# Fitting a nanobody to AFR556Wp

A proline sits in a loop of the Eremothecium protein AFR556Wp, offering its nonpolar ring to a binder. Together with nearby loop and helix residues, it forms the site addressed here by a 116-residue nanobody. All structures and outcomes below are computer predictions, judged at the interface, and none is measured.

Target sequence: MLRNCLSRGVFVRRFGTPAPKVYQLEEIRRLVRQPAADKVLVDVREPAELRECKLPNAINLPLKTYPAALSLSEEEFKKVFGIDKPSPEKELIFFCQAGVRAEAAQDLANSYGYEKTAVWPGSMKEWLAHGGGENV

Starting nanobody: EVQLQASGGGLVQAGGSLRLSCAASRSILSSLYMGWYRQAPGKQRELVASITSDGITNYPDSVKGRFAISRDNAENTVYLQMNSLKPEDTAVYYCNTLWDDGRLFWGQGTQVTVSS

Computed backbone of the complex, before any changes:
């Protein structure tokens, strides 16, 4: 792939910008076992997908229902989601079922001022394939 | 794959108006969300308008009342009407869309320059 150089902001993110941080399954397992105060696991699947299996200690920001969730004020976010809006100082680690929505969510979060973002591309598909889903 | 083409930028005097267009290569009936963003030299990209598939719009205070986003499903196009332009609105403007398959697509930028 040839990312355009020097073109407007879209290509700045693709060209000359470091690749987004990627989490591997074992790193996710460690965070599930021992949550870190500066890191938030964000499940961007729709609520029906979580009813059968979900990751402990993750917040759910359904991407298709609420694509602009992180643009809401702290007060509005709390009213909609029932939890405090994550601080921009925290690292948000996005995952979904198979990784596609997580990439979009990470990109959108950057647009709302969240600079510490990462993705877990393997997502719940990888979790379930490697025995993780039996613990939820 | 969805391609977005942003256009309508140019040079305009302060107080003037411009209308930006973001044309999609596929029917925007499949779009869950369309957004307009801008990036000025030396600044971070910021959201200036968004619209959901059910027509809910959002604007930051810096442009509220001056900018209006709208969508035209028949033309597969999203517009940004910019009124009462100020020199601080000078930036490259970009559009994006979140498609119903969960992918996010960005268009190329269009330059808006507001002179005093």
């Amino acid at each position: 792939m040839l990312r355009n150089c020097l073109s407007r902001g879209v290509f700045v993110r693709r060209f000359g910008t470091p690749a987004p941080k990627v989490y591997q399954l074992e790193e996710i397992r460690r965070l599930v076992r021992q949550p870190a105060a500066d890191k938030v696991l964000v499940d961007v699947r729709e609520p029906a997908e979580l009813r059968e299996c979900k990751l402990p200690n993750a917040i759910n920001l359904p991407l298709k229902t609420y694509p602009a969730a992180l643009s809401l004020s702290e007060e509005e976010f709390k009213k909609v989601f029932g939890i405090d809006k994550p601080s921009p100082e925290k690292e948000l680690i996005f995952f979904c079922q198979a990784g596609v929505r997580a990439e979009a969510a990470q990109d959108l979060a950057n647009s709302y001022g969240y600079e510490k973002t990462a993705v877990w591309p393997g997502s719940m598909k990888e979790w379930l394939a490697h025995g993780g889903g039996e613990n939820v | 794959e969805v391609q977005l083409q942003a256009s309508g930028g140019g040079l305009v005097q302060a107080g003037g108006s411009l209308r930006l267009s973001c044309a999609a290569s596929r029917s925007i009936l499949s779009s869950l969300y369309m957004g307009w963003y801008r990036q000025a030299p030396g600044k971070q990209r910021e959201l200036v308008a968004s619209i959901t598939s059910d027509g809910i719009t959002n604007y930051p205070d810096s442009v509220k009342g001056r900018f209006a986003i709208s969508r035209d499903n028949a033309e597969n196009t999203v517009y940004l009407q910019m009124n009462s332009l100020k020199p601080e609105d000078t930036a490259v403007y970009y559009c994006n869309t979140l498609w119903d398959d969960g992918r996010l697509f960005w268009g190329q930028g269009t330059q808006v320059t507001v002179s005093s």

Residues are numbered sequentially along each chain, not by an antibody scheme. Each design is compared with the reference, the best design so far.

In the starting model, the nanobody's CDR1 places Leu32 against target Lys64, while its Tyr33 rests on target Pro67 and hydrogen-bonds to Tyr112. In CDR3, Leu98 meets target Leu63 and Pro67, Asp100 makes a backbone hydrogen bond with target Lys64, and Leu104 lies along the target helix at Ala104, Asp107 and Leu108. Framework residues Tyr37, Gln44 and Trp106 reach target Ser111, Glu115 and Asp107, respectively.

## Design 1

What happens when CDR3 receives N96T, L98F, G102A and L104Q?

The design ranks far worse, and no reliable binding arrangement emerges. Binder Leu98 and Leu104 provided nonpolar packing, so enlarging one and making the other polar may be costly, though the four changes cannot be separated.

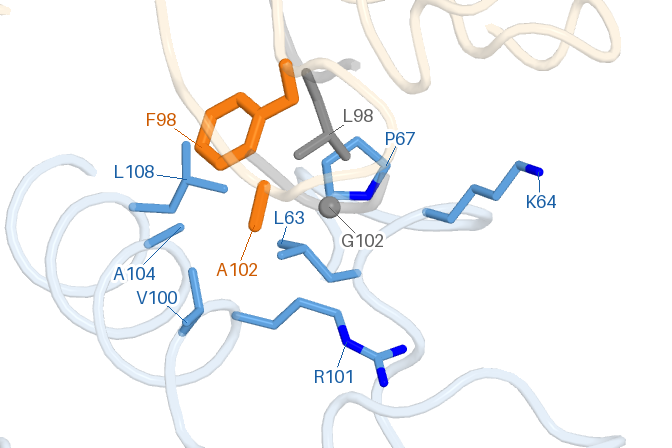
L98F and G102A near target Leu63, Pro67 and Ala104, with old side chains gray, new ones orange and target residues blue. Each close-up shows one of several predicted models, with close polar atoms joined by dashes; a bond that most other predictions lack is treated as absent in the text.

## Design 2

How does the nanobody respond to L29S, L32A, N58K and W99Y?

It ranks about the same, and the reference stays. Binder Ala32 only grazes target Lys64, where leucine packed, and position 58 loses a faint touch on target Ser71. Binder positions 29 and 99 have no lasting contact before or after.

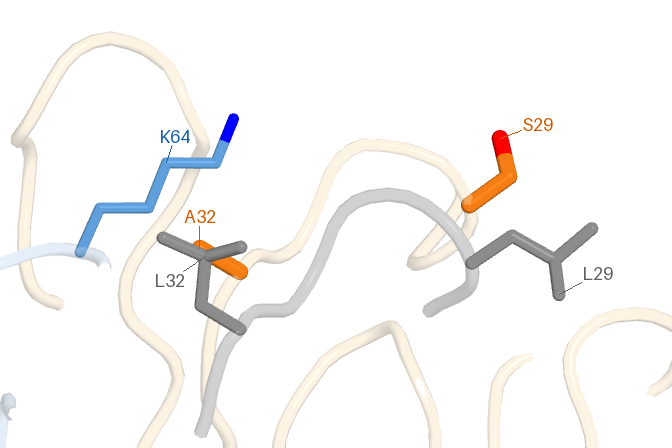
L32A and L29S, shown with target Lys64.

## Design 3

What comes of combining L32F, D100S, G102N and L104I?

Computed binding goes down sharply. The nanobody shifts, with its Phe32 still on target Lys64 and its Asn102 now against target Val100 and Arg101. Binder Ser100 loses the hydrogen bond to Lys64, and Ile104 no longer packs against target Asp107. Either loss could outweigh the new packing.

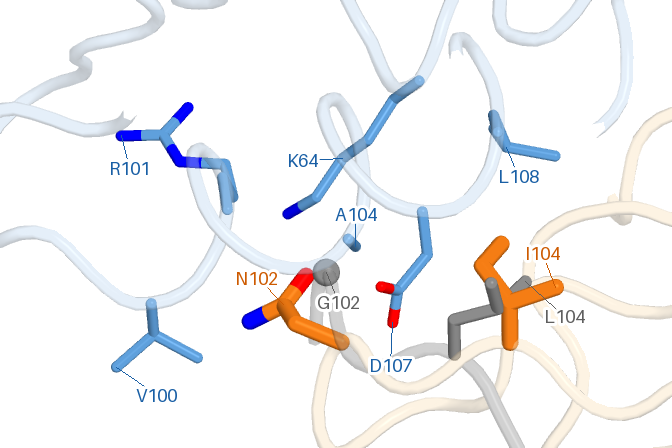
G102N and L104I beside target Val100, Arg101, Ala104 and Leu108.

## Design 4

What do two histidines, N58H and G102H, do?

They are predicted to destabilize the complex. In CDR2, His58 merely brushes target Ser71 and Leu72. Binder Gly102 lay lightly against target Leu63, Lys64, Val100, Arg101 and Ala104, whereas histidine presses on Arg101. That spot may have little room for a side chain, although neither change is tested alone.

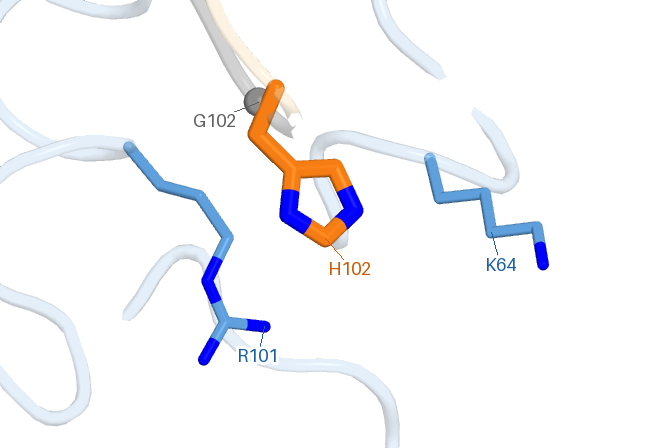
G102H with target Lys64 and Arg101.

## Design 5

How do T52E and I56S in CDR2 fare?

The pair comes out ahead in the prediction and becomes the reference. Neither binder position had a stable contact, but the longer Glu52 now reaches target Pro67, plausibly using its methylene groups against the ring. Binder Ser56 stays clear of the target, and its share of the gain is unknown.

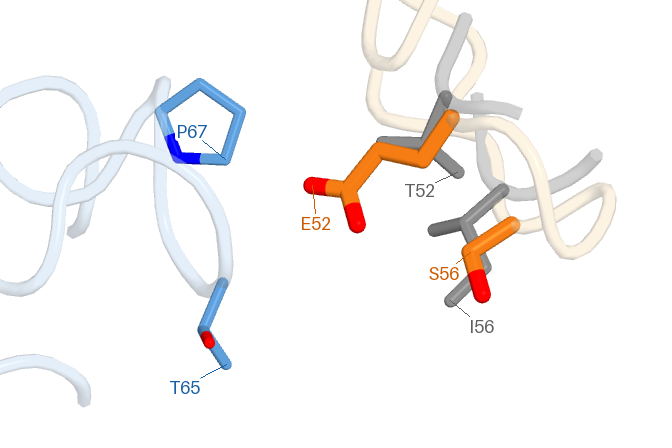
T52E and I56S near target Thr65 and Pro67.

## Design 6

What follows from adding L29E, S31I, M34S and N58K?

This design ranks better, and all four changes are carried forward. The three in CDR1 make no lasting contact, and binder position 58 trades a light touch on target Ser71 for one on Leu72. Binder Tyr33 gains packing on target Ala68, so the benefit may come indirectly from how CDR1 sits.

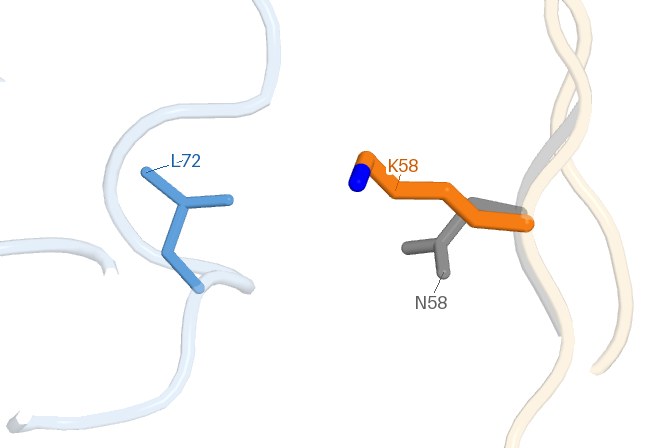
N58K near target Leu72, with the old binder laid onto the new pose.

## Design 7

Where do L32D, N96Y, R103L and L104Q lead?

They come out far behind, with the nanobody no longer placed confidently. Binder Leu32 on target Lys64 and binder Leu104 on the helix both give way to polar residues. The loss of Leu104 is a suspect, as in design 1, but remains entangled with the other changes.

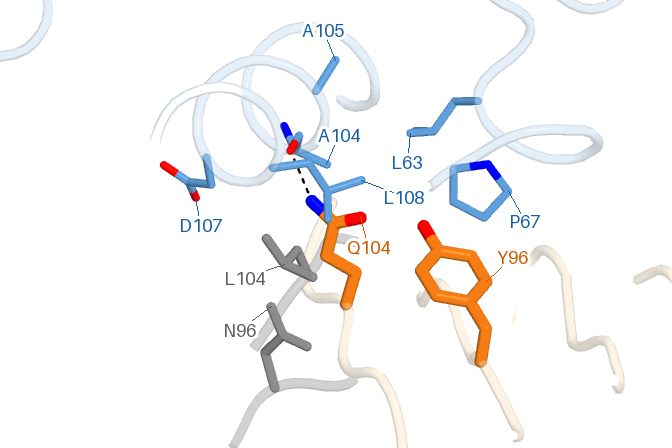
L104Q and N96Y with target Ala104, Asp107 and Leu108.

## Design 8

What is the effect of L32N, Y33F, L98F and D101H?

Computed binding drops steeply, and the model settles on no trustworthy pose. Binder Phe33 lacks the hydroxyl that bonded to target Tyr112, and Phe98 brings a bulky ring where leucine fitted against target Leu63 and Pro67. Crowding is possible, but no single cause can be assigned.

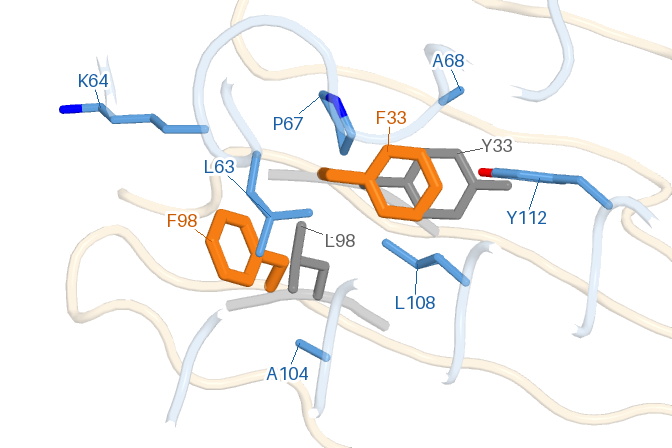
Y33F and L98F near target Leu63, Pro67, Ala68 and Tyr112.

## Design 9

How does a design with S34M, K58Y, L98I and W99F compare?

It ranks far worse. The nanobody moves, its Ile98 packing on target Ala104 and Leu108 instead of Leu63 and Pro67. Binder Tyr58 gains target Ser71 and Tyr112, and the framework engages Ser111 further. However, binder Tyr33 loses its hold on Pro67, Ala68 and Tyr112, and the new contacts apparently do not compensate.

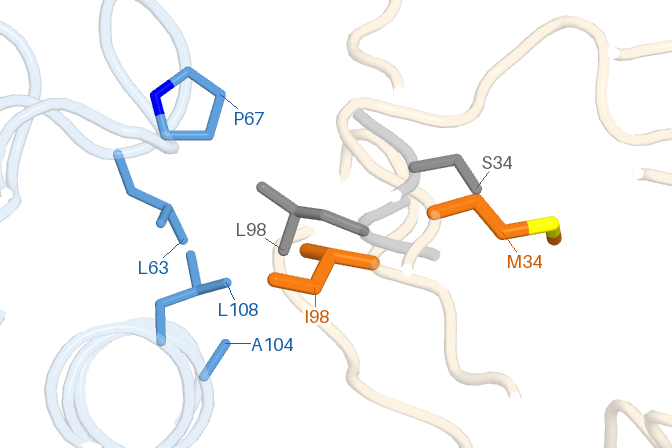
L98I and S34M with target Leu63, Pro67, Ala104 and Leu108.

## Design 10

What happens with two charges in CDR3, G102K and F105D?

They are predicted to destabilize the complex substantially. Binder Lys102 lies against target Arg101, pairing like charges, while Asp105, like the phenylalanine before it, has no lasting contact. Binder Leu98 also leaves target Pro67, and framework Gln108 leaves target Phe15. Repulsion may add to the crowding suspected at position 102, though F105D could contribute too.

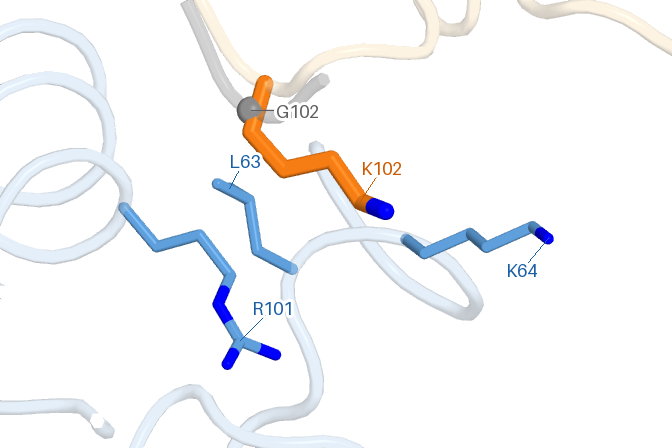
G102K beside target Leu63, Lys64 and Arg101.

## Design 11

What do E52T, L98F, R103L and L104P do together?

The design falls far behind in the prediction, without a dependable pose. It replaces the binder residues that packed on target Leu63, Pro67 and the helix. Proline at binder position 104 also restricts the backbone, which might distort CDR3.

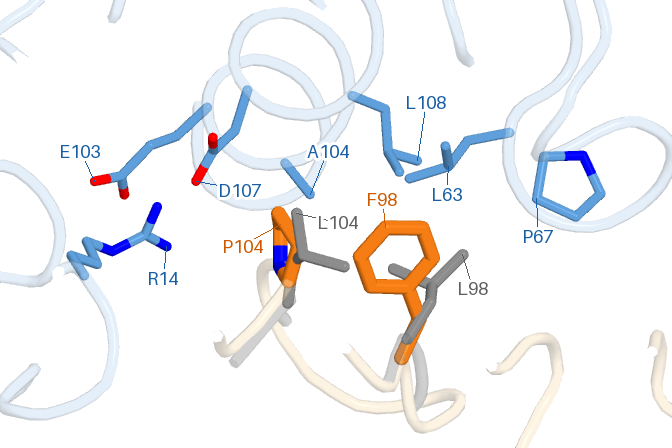
L98F and L104P near target Leu63, Pro67 and Leu108, with the variant laid onto the earlier design's pose.

## Design 12

What does R103V do alone?

Computed binding is essentially level, and the change is not kept. Valine, like arginine, just skims target Val100. Binder Tyr33 gains packing on target Tyr112 and Tyr37 bonds to Ser111, while binder Leu98 loses Pro67. The charge at binder position 103 seems dispensable here.

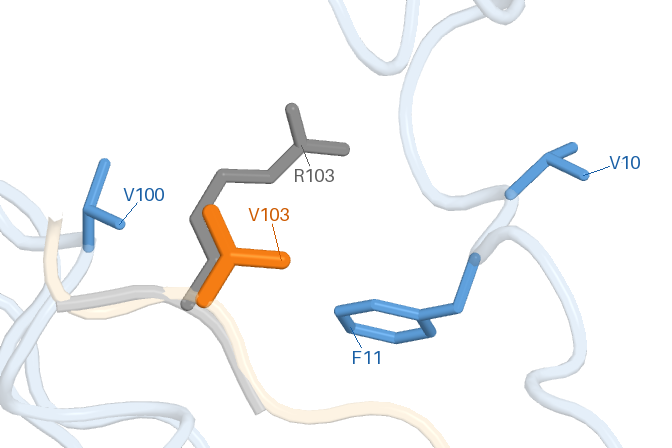
R103V with target Val10, Phe11 and Val100.

## Design 13

How does the added hydroxyl of F105Y register?

The design ranks about even, leaving the reference in place. Neither ring makes a persistent target contact. Neighboring binder Arg103 settles against target Val100, without evident benefit.

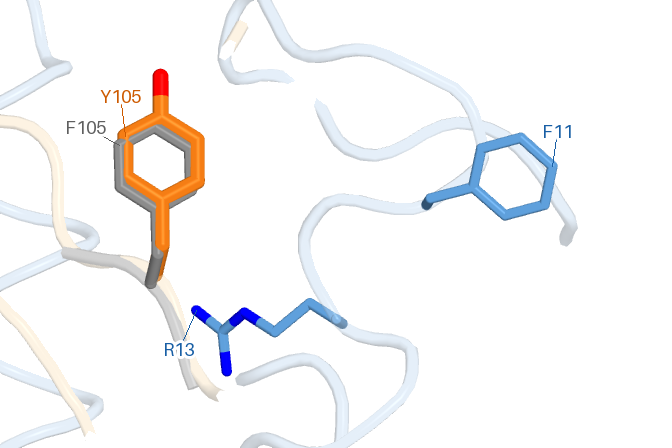
F105Y with target Phe11 and Arg13.

## Design 14

What about Y33L in CDR1?

It is predicted to stabilize the complex and becomes the reference. Leucine gives up the hydrogen bond to target Tyr112 but keeps Pro67 and Ala68 and adds Leu108. A branched hydrocarbon probably suits this nonpolar patch better than tyrosine. Elsewhere, binder Tyr37 bonds to target Ser111, binder Arg103 rests on Val100, and binder Leu98 releases Pro67.

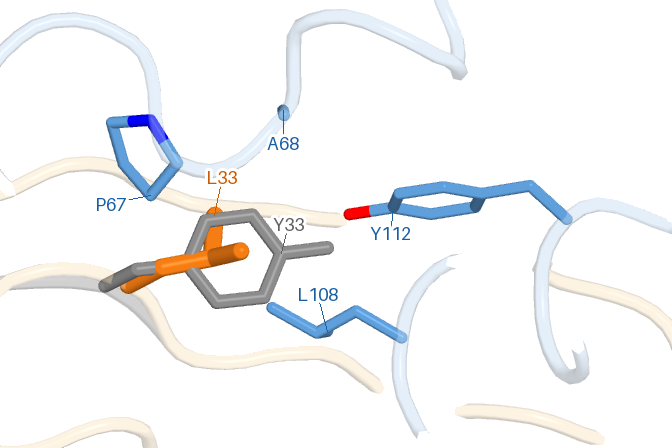
Y33L among target Pro67, Ala68, Leu108 and Tyr112.

## Design 15

How do S34M, E52T, K58Y and L98I fare on this reference?

Computed binding goes down heavily. As in design 9, binder Ile98 leaves target Leu63 for Ala104 and Leu108, and binder Tyr58 meets Ser71 and Tyr112. Meanwhile the binder's Leu33 loses target Ala68, its Leu104 loses Leu108, and its Gln44 loses the bond to Glu115. Isoleucine's branching near the backbone may upset the fit, but both designs also share S34M and K58Y.

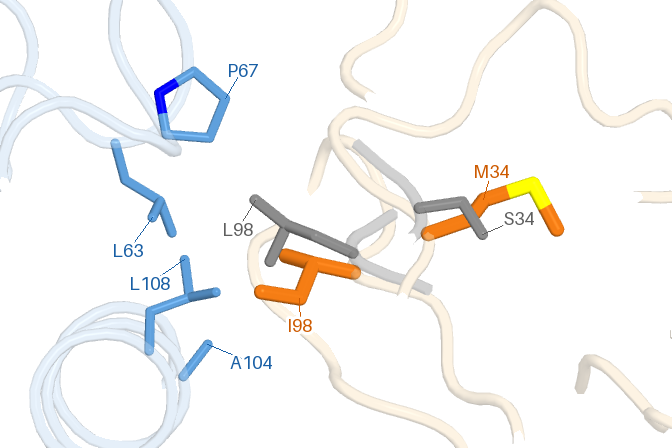
L98I and S34M, drawn with target Leu63, Pro67, Ala104 and Leu108.

## Design 16

What results from R103W alone?

It ranks worse. Tryptophan lies against target Val100 just as arginine did, so the contacts do not explain the decline. Since valine was tolerated earlier, rigid bulk is a likelier problem than lost charge.

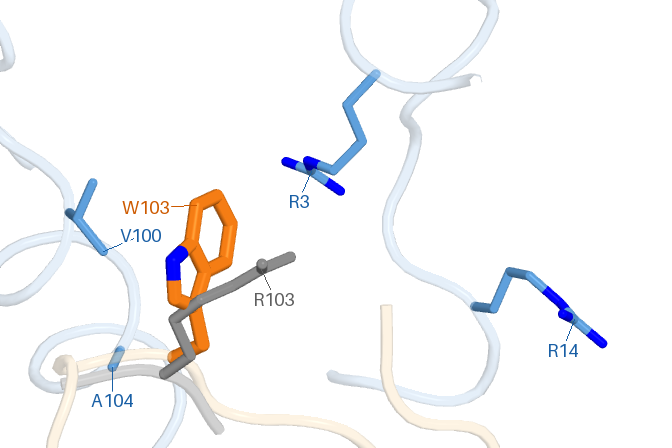
R103W with target Arg14, Val100 and Ala104.

## Design 17

What do the aromatic changes L32W and L104Y bring?

The design comes out far behind. Binder Trp32 adds target Leu63 to Lys64, binder Tyr104 keeps the leucine's helix partners, and Glu52 regains packing on Pro67. Yet binder Leu33 loses target Ala68, and framework Trp106 stops packing on Asp107 and Ser111. The larger rings may push their neighbors off the surface.

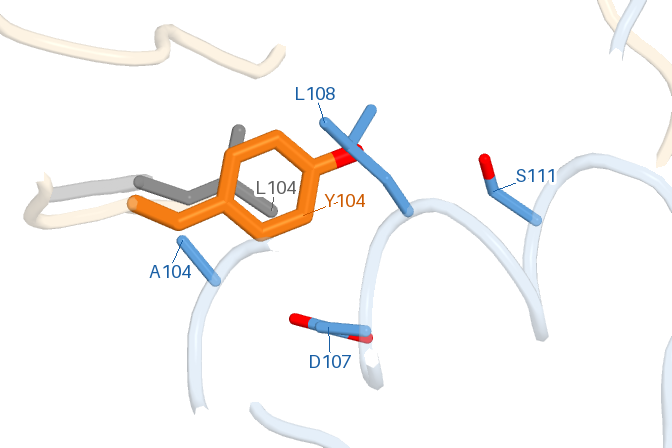
L104Y against target Ala104, Asp107, Leu108 and Ser111.

## What the target wants

Design 14 is the best overall and ranks far better than the start. It carries L29E, S31I, Y33L, M34S, T52E, I56S and N58K, and its interface is predicted with confidence.

Final nanobody: EVQLQASGGGLVQAGGSLRLSCAASRSIESILLSGWYRQAPGKQRELVASIESDGSTKYPDSVKGRFAISRDNAENTVYLQMNSLKPEDTAVYYCNTLWDDGRLFWGQGTQVTVSS

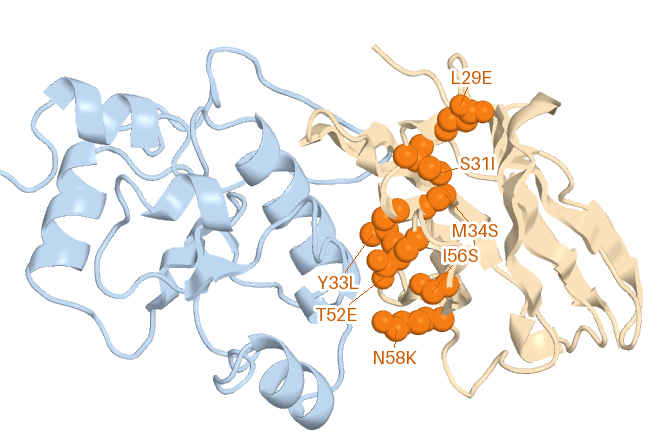
The final complex, with the target pale blue, the binder pale orange and side chains that differ from the start as orange spheres.

The predictions favor medium-sized nonpolar side chains at the center: binder Leu33 across target Pro67, Ala68 and Leu108, binder Leu98 on Leu63, and binder Leu104 on Ala104, Asp107 and Leu108. Only Leu33 is supported by an isolated change. At the edges, binder Leu32 meets target Lys64 and binder Arg103 meets Val100, and both positions appear to tolerate smaller residues.

The framework supplies polar and aromatic partners. Its Tyr37 hydrogen-bonds to target Ser111, Gln44 to Glu115, Arg45 to the Phe15 backbone, and Trp106 to Asp107. Framework Trp106 and Gln108 also pack on target Phe15.

The predictions disfavor tryptophan at binder position 103. Every design replacing binder Leu98, Gly102 or Leu104 also ranks lower, always alongside other changes, so the evidence leans toward keeping those two leucines and leaving position 102 without a side chain.